# Minibinder design against ribosomal protein uS15

The target was small ribosomal subunit protein uS15.

Target sequence: MAITQERKNQLINEFKTHESDTGSPEVQIAILTDSINNLNEHLRTHKKDHHSRRGLLKMVGKRRNLLTYLRNKDVTRYRELINKLGLRR

Starting minibinder: SEEEFVKIAAELLALALEDGDEEDYELIKRIFIENVFDEEFSDEARQNAIETLRDVIDLIERNYEEAGEDASEVVEPLEELIDELEEEIENQ

This is the structural model for those sequences.
Amino acid sequence: MAITQERKNQLINEFKTHESDTGSPEVQIAILTDSINNLNEHLRTHKKDHHSRRGLLKMVGKRRNLLTYLRNKDVTRYRELINKLGLRR
Amino acid sequence: SEEEFVKIAAELLALALEDGDEEDYELIKRIFIENVFDEEFSDEARQNAIETLRDVIDLIERNYEEAGEDASEVVEPLEELIDELEEEIENQ
């Protein structure tokens, strides 16, 4: 299921890079990570949900593209984000 | 389409391996296997999925050879995945 507006706002506030930030790589990756985790848990008990499984793959791909972009742009911001989200080492 | 899904997933598997991202690799691998053995996938589509992985491996081996680099850390897990898929198909 889609992320709630309340949860999205929480993630924007936590990961914003400046006061008006609603779309930086950090914010987008944080929202994607939350959605990926929720959908992954959903699919463990609903394995026949083909549309959600395709959506999960697309979100993983998008998050990977954004992480690569951030790493190439600013490795310090990338490492801080990875640590904050608990992603790969 | 089934072919687009398989191609995207195969490319993402290779990228995750190149980055050393074990967590993403395992997630994408699970999604790939679950889709390939979904009852809506035809036997032909399953064989095409294996061929797509082989094509990705061939491209990786060619690119790494041109760069003078060793592809084994990317190629070996993908070959193991192909073996797993082939065994599952043959044991149905």

All structures here were modeled and all effects on binding were predicted, with nothing measured.

## 1. E40D

E40D left predicted binding essentially unchanged, and the starting design remained the current lead. The binder's Glu40 sat in a loop and only grazed the target's His50, as did the shorter Asp. With the charge preserved and so little contact involved, there was apparently little to gain or lose.

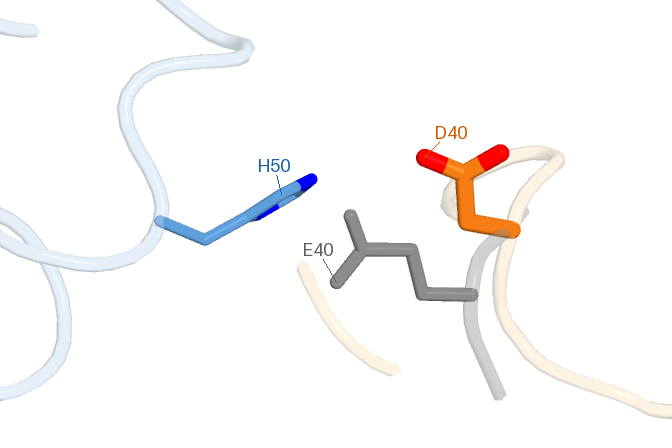
E40D beside the target's His50, with the old side chain in gray, the new one in orange and target residues in blue. In every panel, a dashed line is a polar contact in that particular model; the text goes by what most predictions agree on, which may be fewer bonds.

## 2. R30K

R30K ranked worse and was dropped. In the binder's second helix, Arg30 had hydrogen-bonded to the target's Asn40, despite lying near the like-charged Arg44. The variant could not be placed reliably on the target, so its contacts were unknown. Lys keeps the positive charge but lacks the reach and broad hydrogen-bonding head of Arg, which may have mattered here.

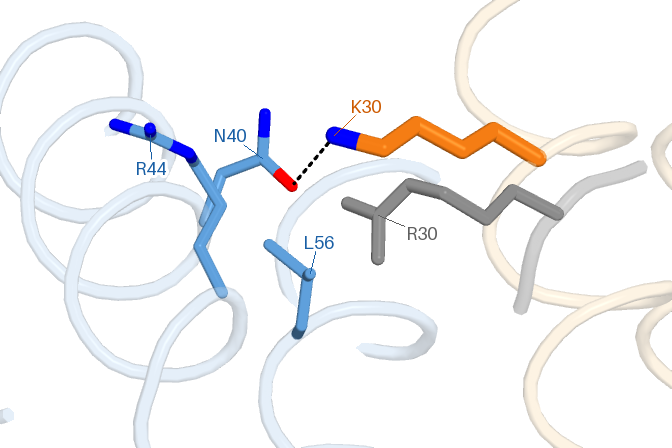
R30K with the target's Asn40, Arg44 and Leu56.

## 3. F5I

F5I was predicted to be harmless, but offered no advantage and was not kept. Phe5, in the binder's first helix, rested against the target's Arg54 and Leu57, whereas the smaller Ile reached only Arg54. The contact between this position and Leu57 therefore seemed dispensable.

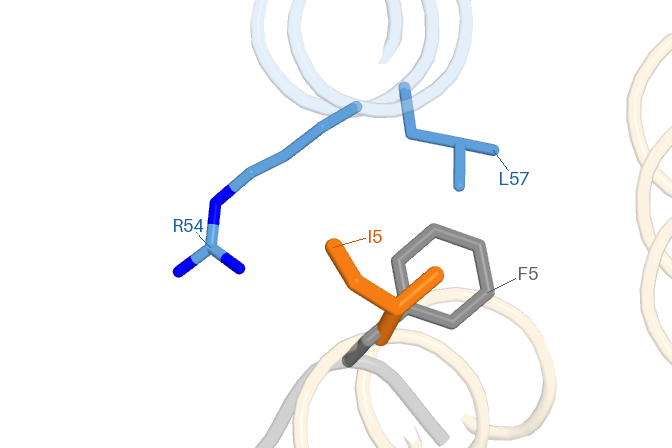
F5I with the target's Arg54 and Leu57.

## 4. I31L

With I31L, predicted binding was greatly improved, and the variant became the current lead. Before and after the mutation, this side chain in the binder's second helix nestled against the target's Arg53, Leu56 and Leu57, so the list of partners did not explain the gain. Leu branches farther from the backbone than Ile and is more comfortable in a helix. It may have fitted better against the two leucines and the nonpolar stem of the arginine.

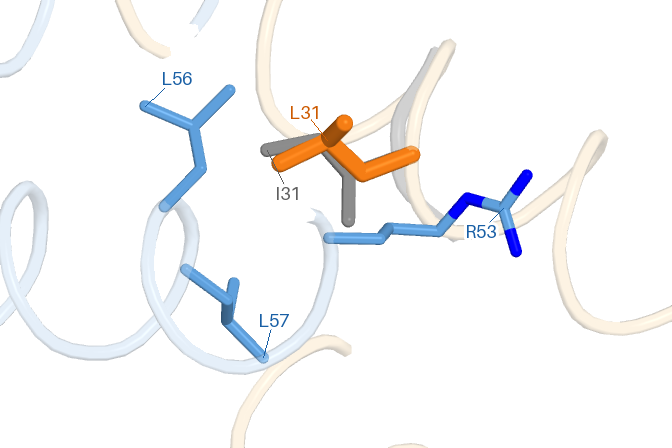
I31L with the target's Arg53, Leu56 and Leu57.

## 5. L15Q/L31I/N63K

The L15Q/L31I/N63K variant ranked worse than the current lead and was set aside. Gln15, in the binder's first helix, kept the backbone hydrogen bond that Leu15 had made to the target's Arg64. The binder's position 63, in the third helix, made no lasting contact as Asn or Lys. Ile31 still met the target's Arg53, Leu56 and Leu57, but undoing the gain of variant 4 was the likeliest cause of the decline.

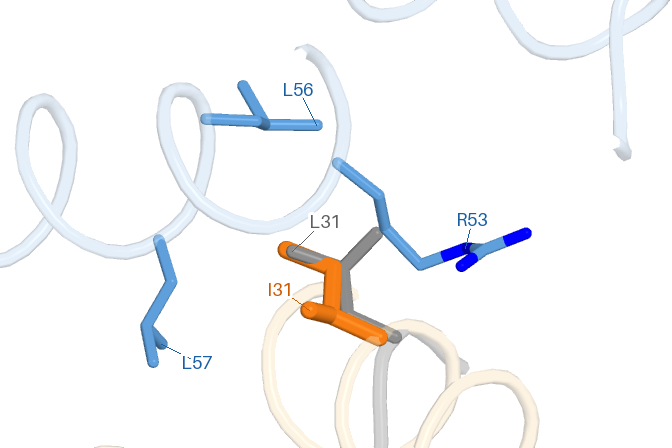
L31I with the target's Arg53, Leu56 and Leu57.

## 6. E2L

E2L was predicted to be very harmful and was discarded. In the current lead, Glu2 at the start of the binder's first helix formed a salt bridge with the target's Arg54. Leu could not replace that pairing and made no persistent contact. The binder's Phe5 also lost touch with the target's Arg53 and Arg54, while its Asp19 gained contact with the target's Arg88. Removing the acid may have loosened this end of the helix from a positively charged patch.

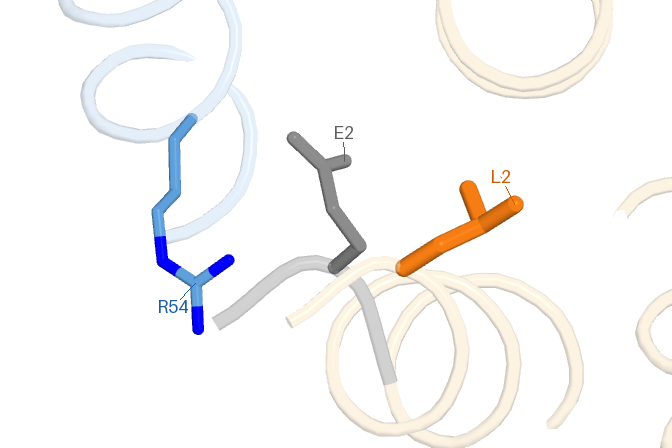
E2L with the target's Arg54.

## 7. A16R/I28T/L31I

Predicted binding was sharply reduced by A16R/I28T/L31I, so the current lead stayed. The binder's Ala16 had lain at the edge of the target's Arg64, its Ile28 against Leu57 and Val60, and its Leu31 against Arg53, Leu56 and Leu57. No dependable binding arrangement emerged for the variant. Besides restoring the less favored Ile31, it put a positive charge near an arginine and a polar hydroxyl on a hydrophobic surface, and any of these could have contributed.

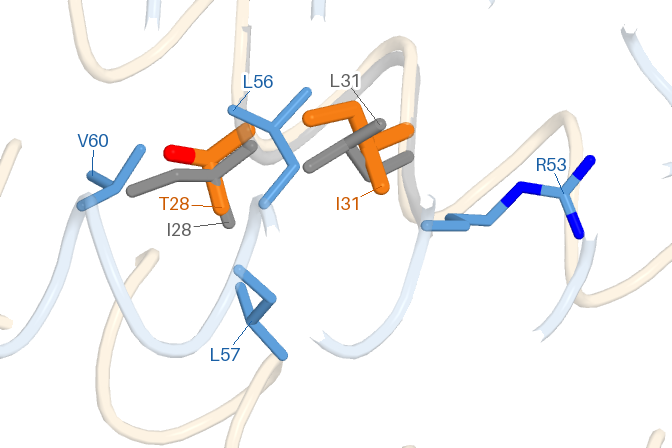
L31I and I28T, with the variant overlaid on the earlier design's pose, beside the target's Arg53, Leu56, Leu57 and Val60.

## 8. D21P/L27F/E34P

D21P/L27F/E34P ranked far worse and was not carried forward. The binder's loop residue Asp21 had formed salt bridges with the target's Arg64 and Arg88, and Glu34 in its second helix had formed one with Arg53. The binder's Leu27 had only skirted the target's Ile36, Asn40, Leu56 and Val60.

The variant's position on the target was too uncertain to read new contacts. Losing the acids, disrupting the helix with Pro34 and crowding the interface with Phe27 were all plausible causes that this variant could not separate.

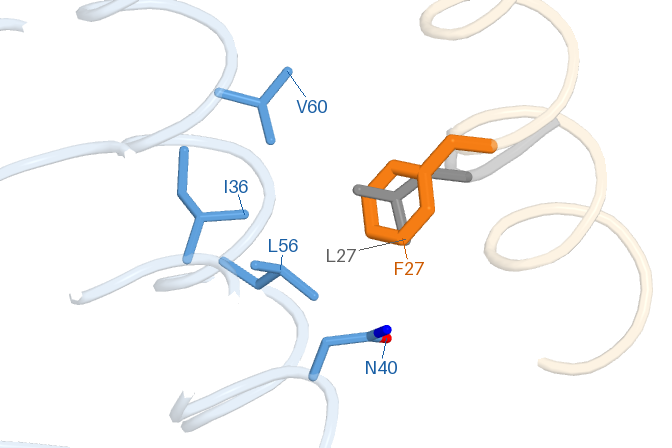
L27F with the target's Ile36, Asn40, Leu56 and Val60.

## 9. F5W/R30S/E34Y

The combination F5W/R30S/E34Y was predicted to be strongly harmful, and the current lead was retained. The binder's Trp5 touched the target's Arg54 and Leu57 but lost the Arg53 contact that Phe5 had made. Ser30 gave up the hydrogen bond to the target's Asn40, and Tyr34 lay against the target's Lys47 and Arg53 in place of the former salt bridge to Arg53. Larger aromatic surfaces apparently did not make up for the lost polar interactions, although no single mutation could be blamed.

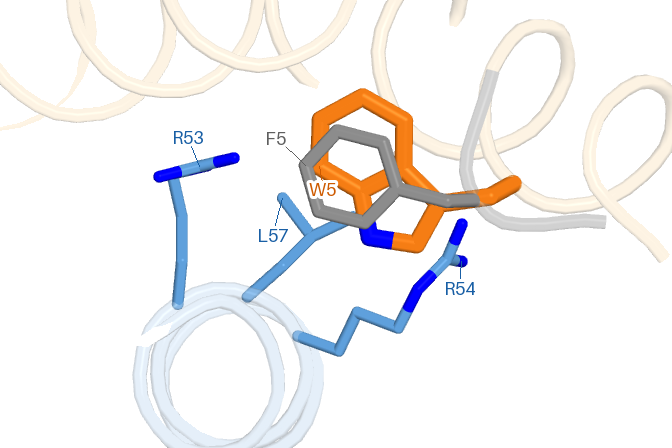
F5W with the target's Arg53, Arg54 and Leu57.

## 10. S1T/L15K/L27A

For S1T/L15K/L27A, predicted binding was much reduced, and the mutations were dropped. The binder's terminal Ser1 had brushed the target's Arg54, the backbone of its Leu15 had hydrogen-bonded to Arg64, and its Leu27 had loosely bordered Ile36, Asn40, Leu56 and Val60. The variant found no trustworthy placement. Lys15 may have been repelled by the target's Arg64, or Ala27 may have left a gap that the light contacts of Leu understated.

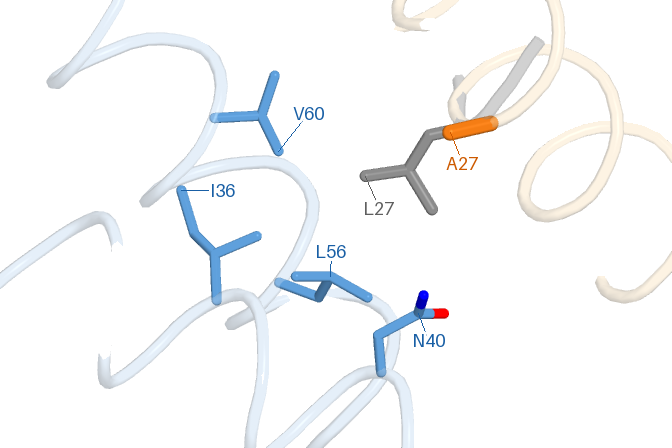
L27A, with the variant overlaid on the earlier design's pose, beside the target's Ile36, Asn40, Leu56 and Val60.

## 11. N35E

N35E was predicted to be helpful and joined Leu31 in the current lead. Asn35, in the binder's second helix, had by now only a marginal contact with the target's Arg53. Glu lay along Arg53 and formed salt bridges with both it and Arg54. Nearby, the binder's Asp38 gained a salt bridge to Arg53, while its Glu34 went from a salt bridge to simple contact with that residue. A longer polar side chain probably reached these arginines more easily, though length and charge had changed together.

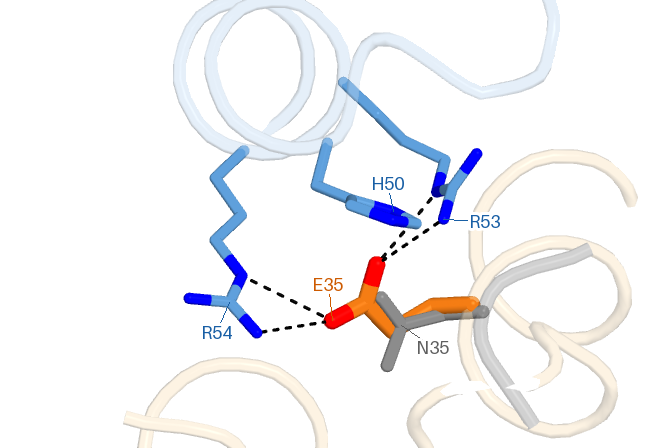
N35E with the target's His50, Arg53 and Arg54.

## 12. E88A

E88A made no appreciable difference to predicted binding and was not adopted at this point. The binder's position 88, in its fourth helix, had no sustained contact with the target as either Glu or Ala, consistent with the lack of effect.

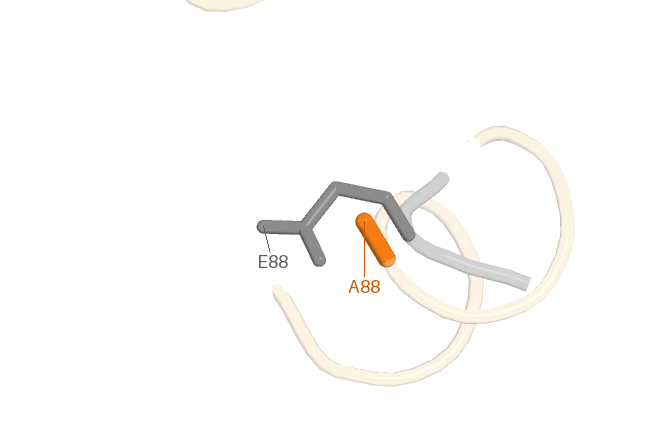
E88A, with no target residue near enough to be drawn.

## 13. I8Q/L15S/E88A

I8Q/L15S/E88A ranked better, and all three mutations entered the current lead. In the binder's first helix, Gln8 leaned on the target's Leu57 as Ile8 had. Ser15 kept the backbone hydrogen bond to the target's Arg64 and added a side-chain hydrogen bond to it, which Leu could not make.

Ala88 remained out of contact and had been neutral alone, so the gain probably came from position 8, position 15 or both. The new bond from Ser15 was an attractive explanation, but that mutation was never tested alone.

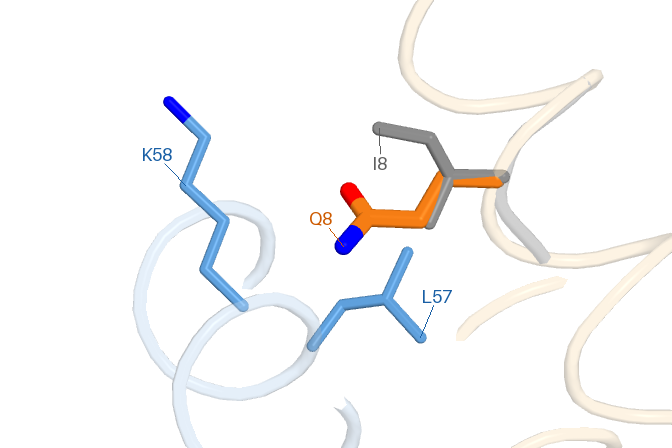
I8Q with the target's Leu57 and Lys58.

## 14. Q8S/R30E/E35L

Q8S/R30E/E35L reduced predicted binding and was rejected. The binder's Ser8 no longer reached the target's Leu57. Glu30 lost the hydrogen bond to the target's Asn40 and only skimmed Lys47, while Leu35 lost the salt bridges to Arg53 and Arg54, keeping a faint contact with the latter. The binder's Asp38 also lost its salt bridge to Arg53.

Elsewhere, the binder's Glu2 regained a salt bridge to the target's Arg54 and its Phe5 met Lys58. These gains, and relief from the like-charge pairing with the target's Arg44, apparently did not cover the combined losses.

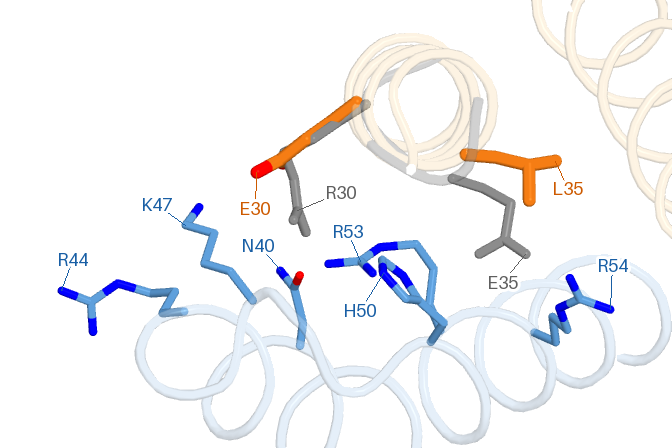
E35L and R30E with the target's Asn40, Arg44, Lys47, His50, Arg53 and Arg54.

## 15. E35Q

Predicted binding was about the same with E35Q, so Glu35 stayed. The binder's Gln35 still lay along the target's Arg53, with a hydrogen bond to it replacing the salt bridges to Arg53 and Arg54. The binder's Glu34 recovered its salt bridge to Arg53 as Asp38 lost its own. This suggested that the gain in variant 11 owed more to reach and polarity than to charge, perhaps because neighboring acids could take over the pairing.

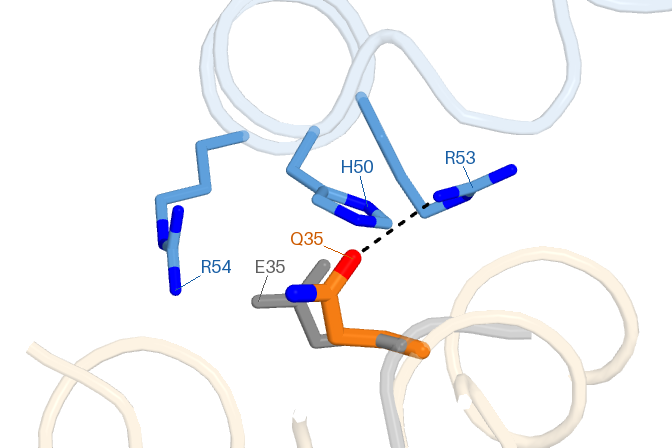
E35Q with the target's His50, Arg53 and Arg54.

## 16. E22R

E22R was predicted to be harmless, and the current lead did not change. Neither Glu nor Arg at this position in the binder's second helix engaged the target consistently. That probably explained why a charge reversal was tolerated against such a basic partner.

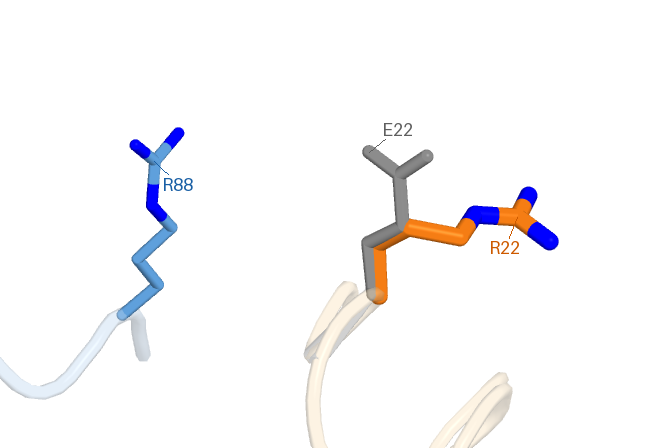
E22R with the target's Arg88.

## 17. Q8R/D24E/L27E

Q8R/D24E/L27E ranked much worse and was abandoned. The binder's Arg8 kept contact with the target's Leu57. Glu24, in the second helix, preserved the salt bridges of Asp24 to the target's Arg63 and Arg64 and also touched Val60. Glu27 replaced the light, mostly nonpolar contacts of Leu with a hydrogen bond to the target's Asn40 and a salt bridge to Arg63.

Elsewhere, the binder's Glu34 gained a salt bridge to the target's Arg53 and its Glu35 met His50, but Ile28 left Leu57 and Asp38 lost its bridge to Arg53. These contacts did not readily explain so large a drop. Burying a charge at position 27 may have been costly, or Arg8 may have suited the basic surface poorly.

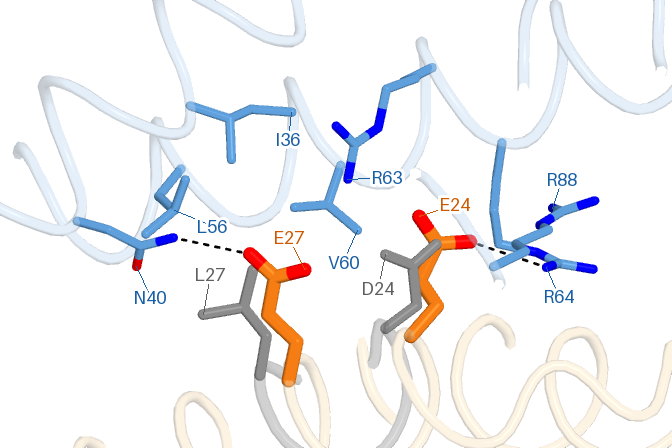
D24E and L27E with the target's Ile36, Asn40, Leu56, Val60, Arg63, Arg64 and Arg88.

## 18. E40L

E40L had little effect on predicted binding and was not retained. The binder's Glu40 had by this stage been hydrogen-bonded to the target's His50, and Leu made a nonpolar contact there instead. The neighboring binder residue Glu39 lost its salt bridge to the target's Lys48. As in variant 1, this loop position appeared permissive.

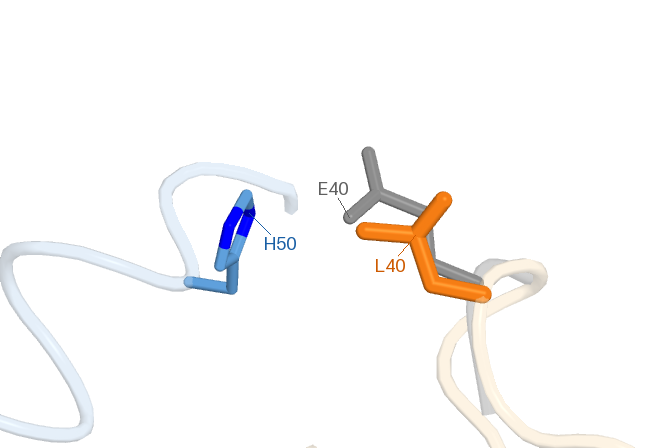
E40L with the target's His50.

## The final design

The best design was variant 13, which carried I8Q/L15S/I31L/N35E/E88A relative to the start. It ranked far better than the starting design, and its interface was modeled with confidence.

Final sequence: SEEEFVKQAAELLASALEDGDEEDYELIKRLFIEEVFDEEFSDEARQNAIETLRDVIDLIERNYEEAGEDASEVVEPLEELIDELEEAIENQ

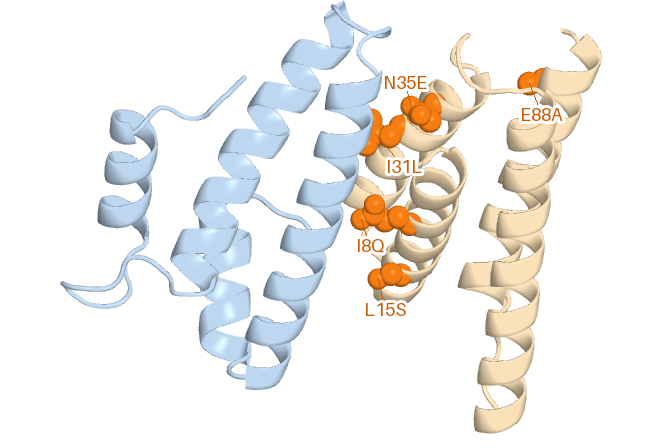
The whole final complex, with the target in pale blue, the binder in pale orange and the side chains that differ from the start as orange spheres.

## What the predictions favored

The predictions favored a hydrophobic center surrounded by acidic and polar groups. The binder's Phe5, Ala9, Leu12, Ile28 and Leu31 gathered around the target's Leu57, extending to Leu56, Val60 and Gly61. Leu over Ile at position 31 was the clearest single gain. Position 5 accepted Ile, and Gln served at position 8.

Facing the target's Arg53 and Arg54, a long polar side chain was favored at binder position 35, either Glu or Gln, with the acids Glu34 and Asp38 nearby. Glu2 was worth keeping over Leu, although its salt bridge was not present in every model. Around the target's Arg64, the favored design used Ser15 and the acids Asp19, Asp21 and Asp24, which between them also reached Arg63, Arg71 and Arg89. At binder position 30, Arg supplied a hydrogen bond to the target's Asn40, and even Lys was a poorer choice. Binder positions 22, 40 and 88 tolerated the substitutions tried.

On the weaker evidence of combined mutations, the predictions argued against replacing Leu27, making position 28 polar, putting proline in the interface helix and adding positive charge near the target's Arg64. Extra salt bridges alone did not guarantee better predicted binding.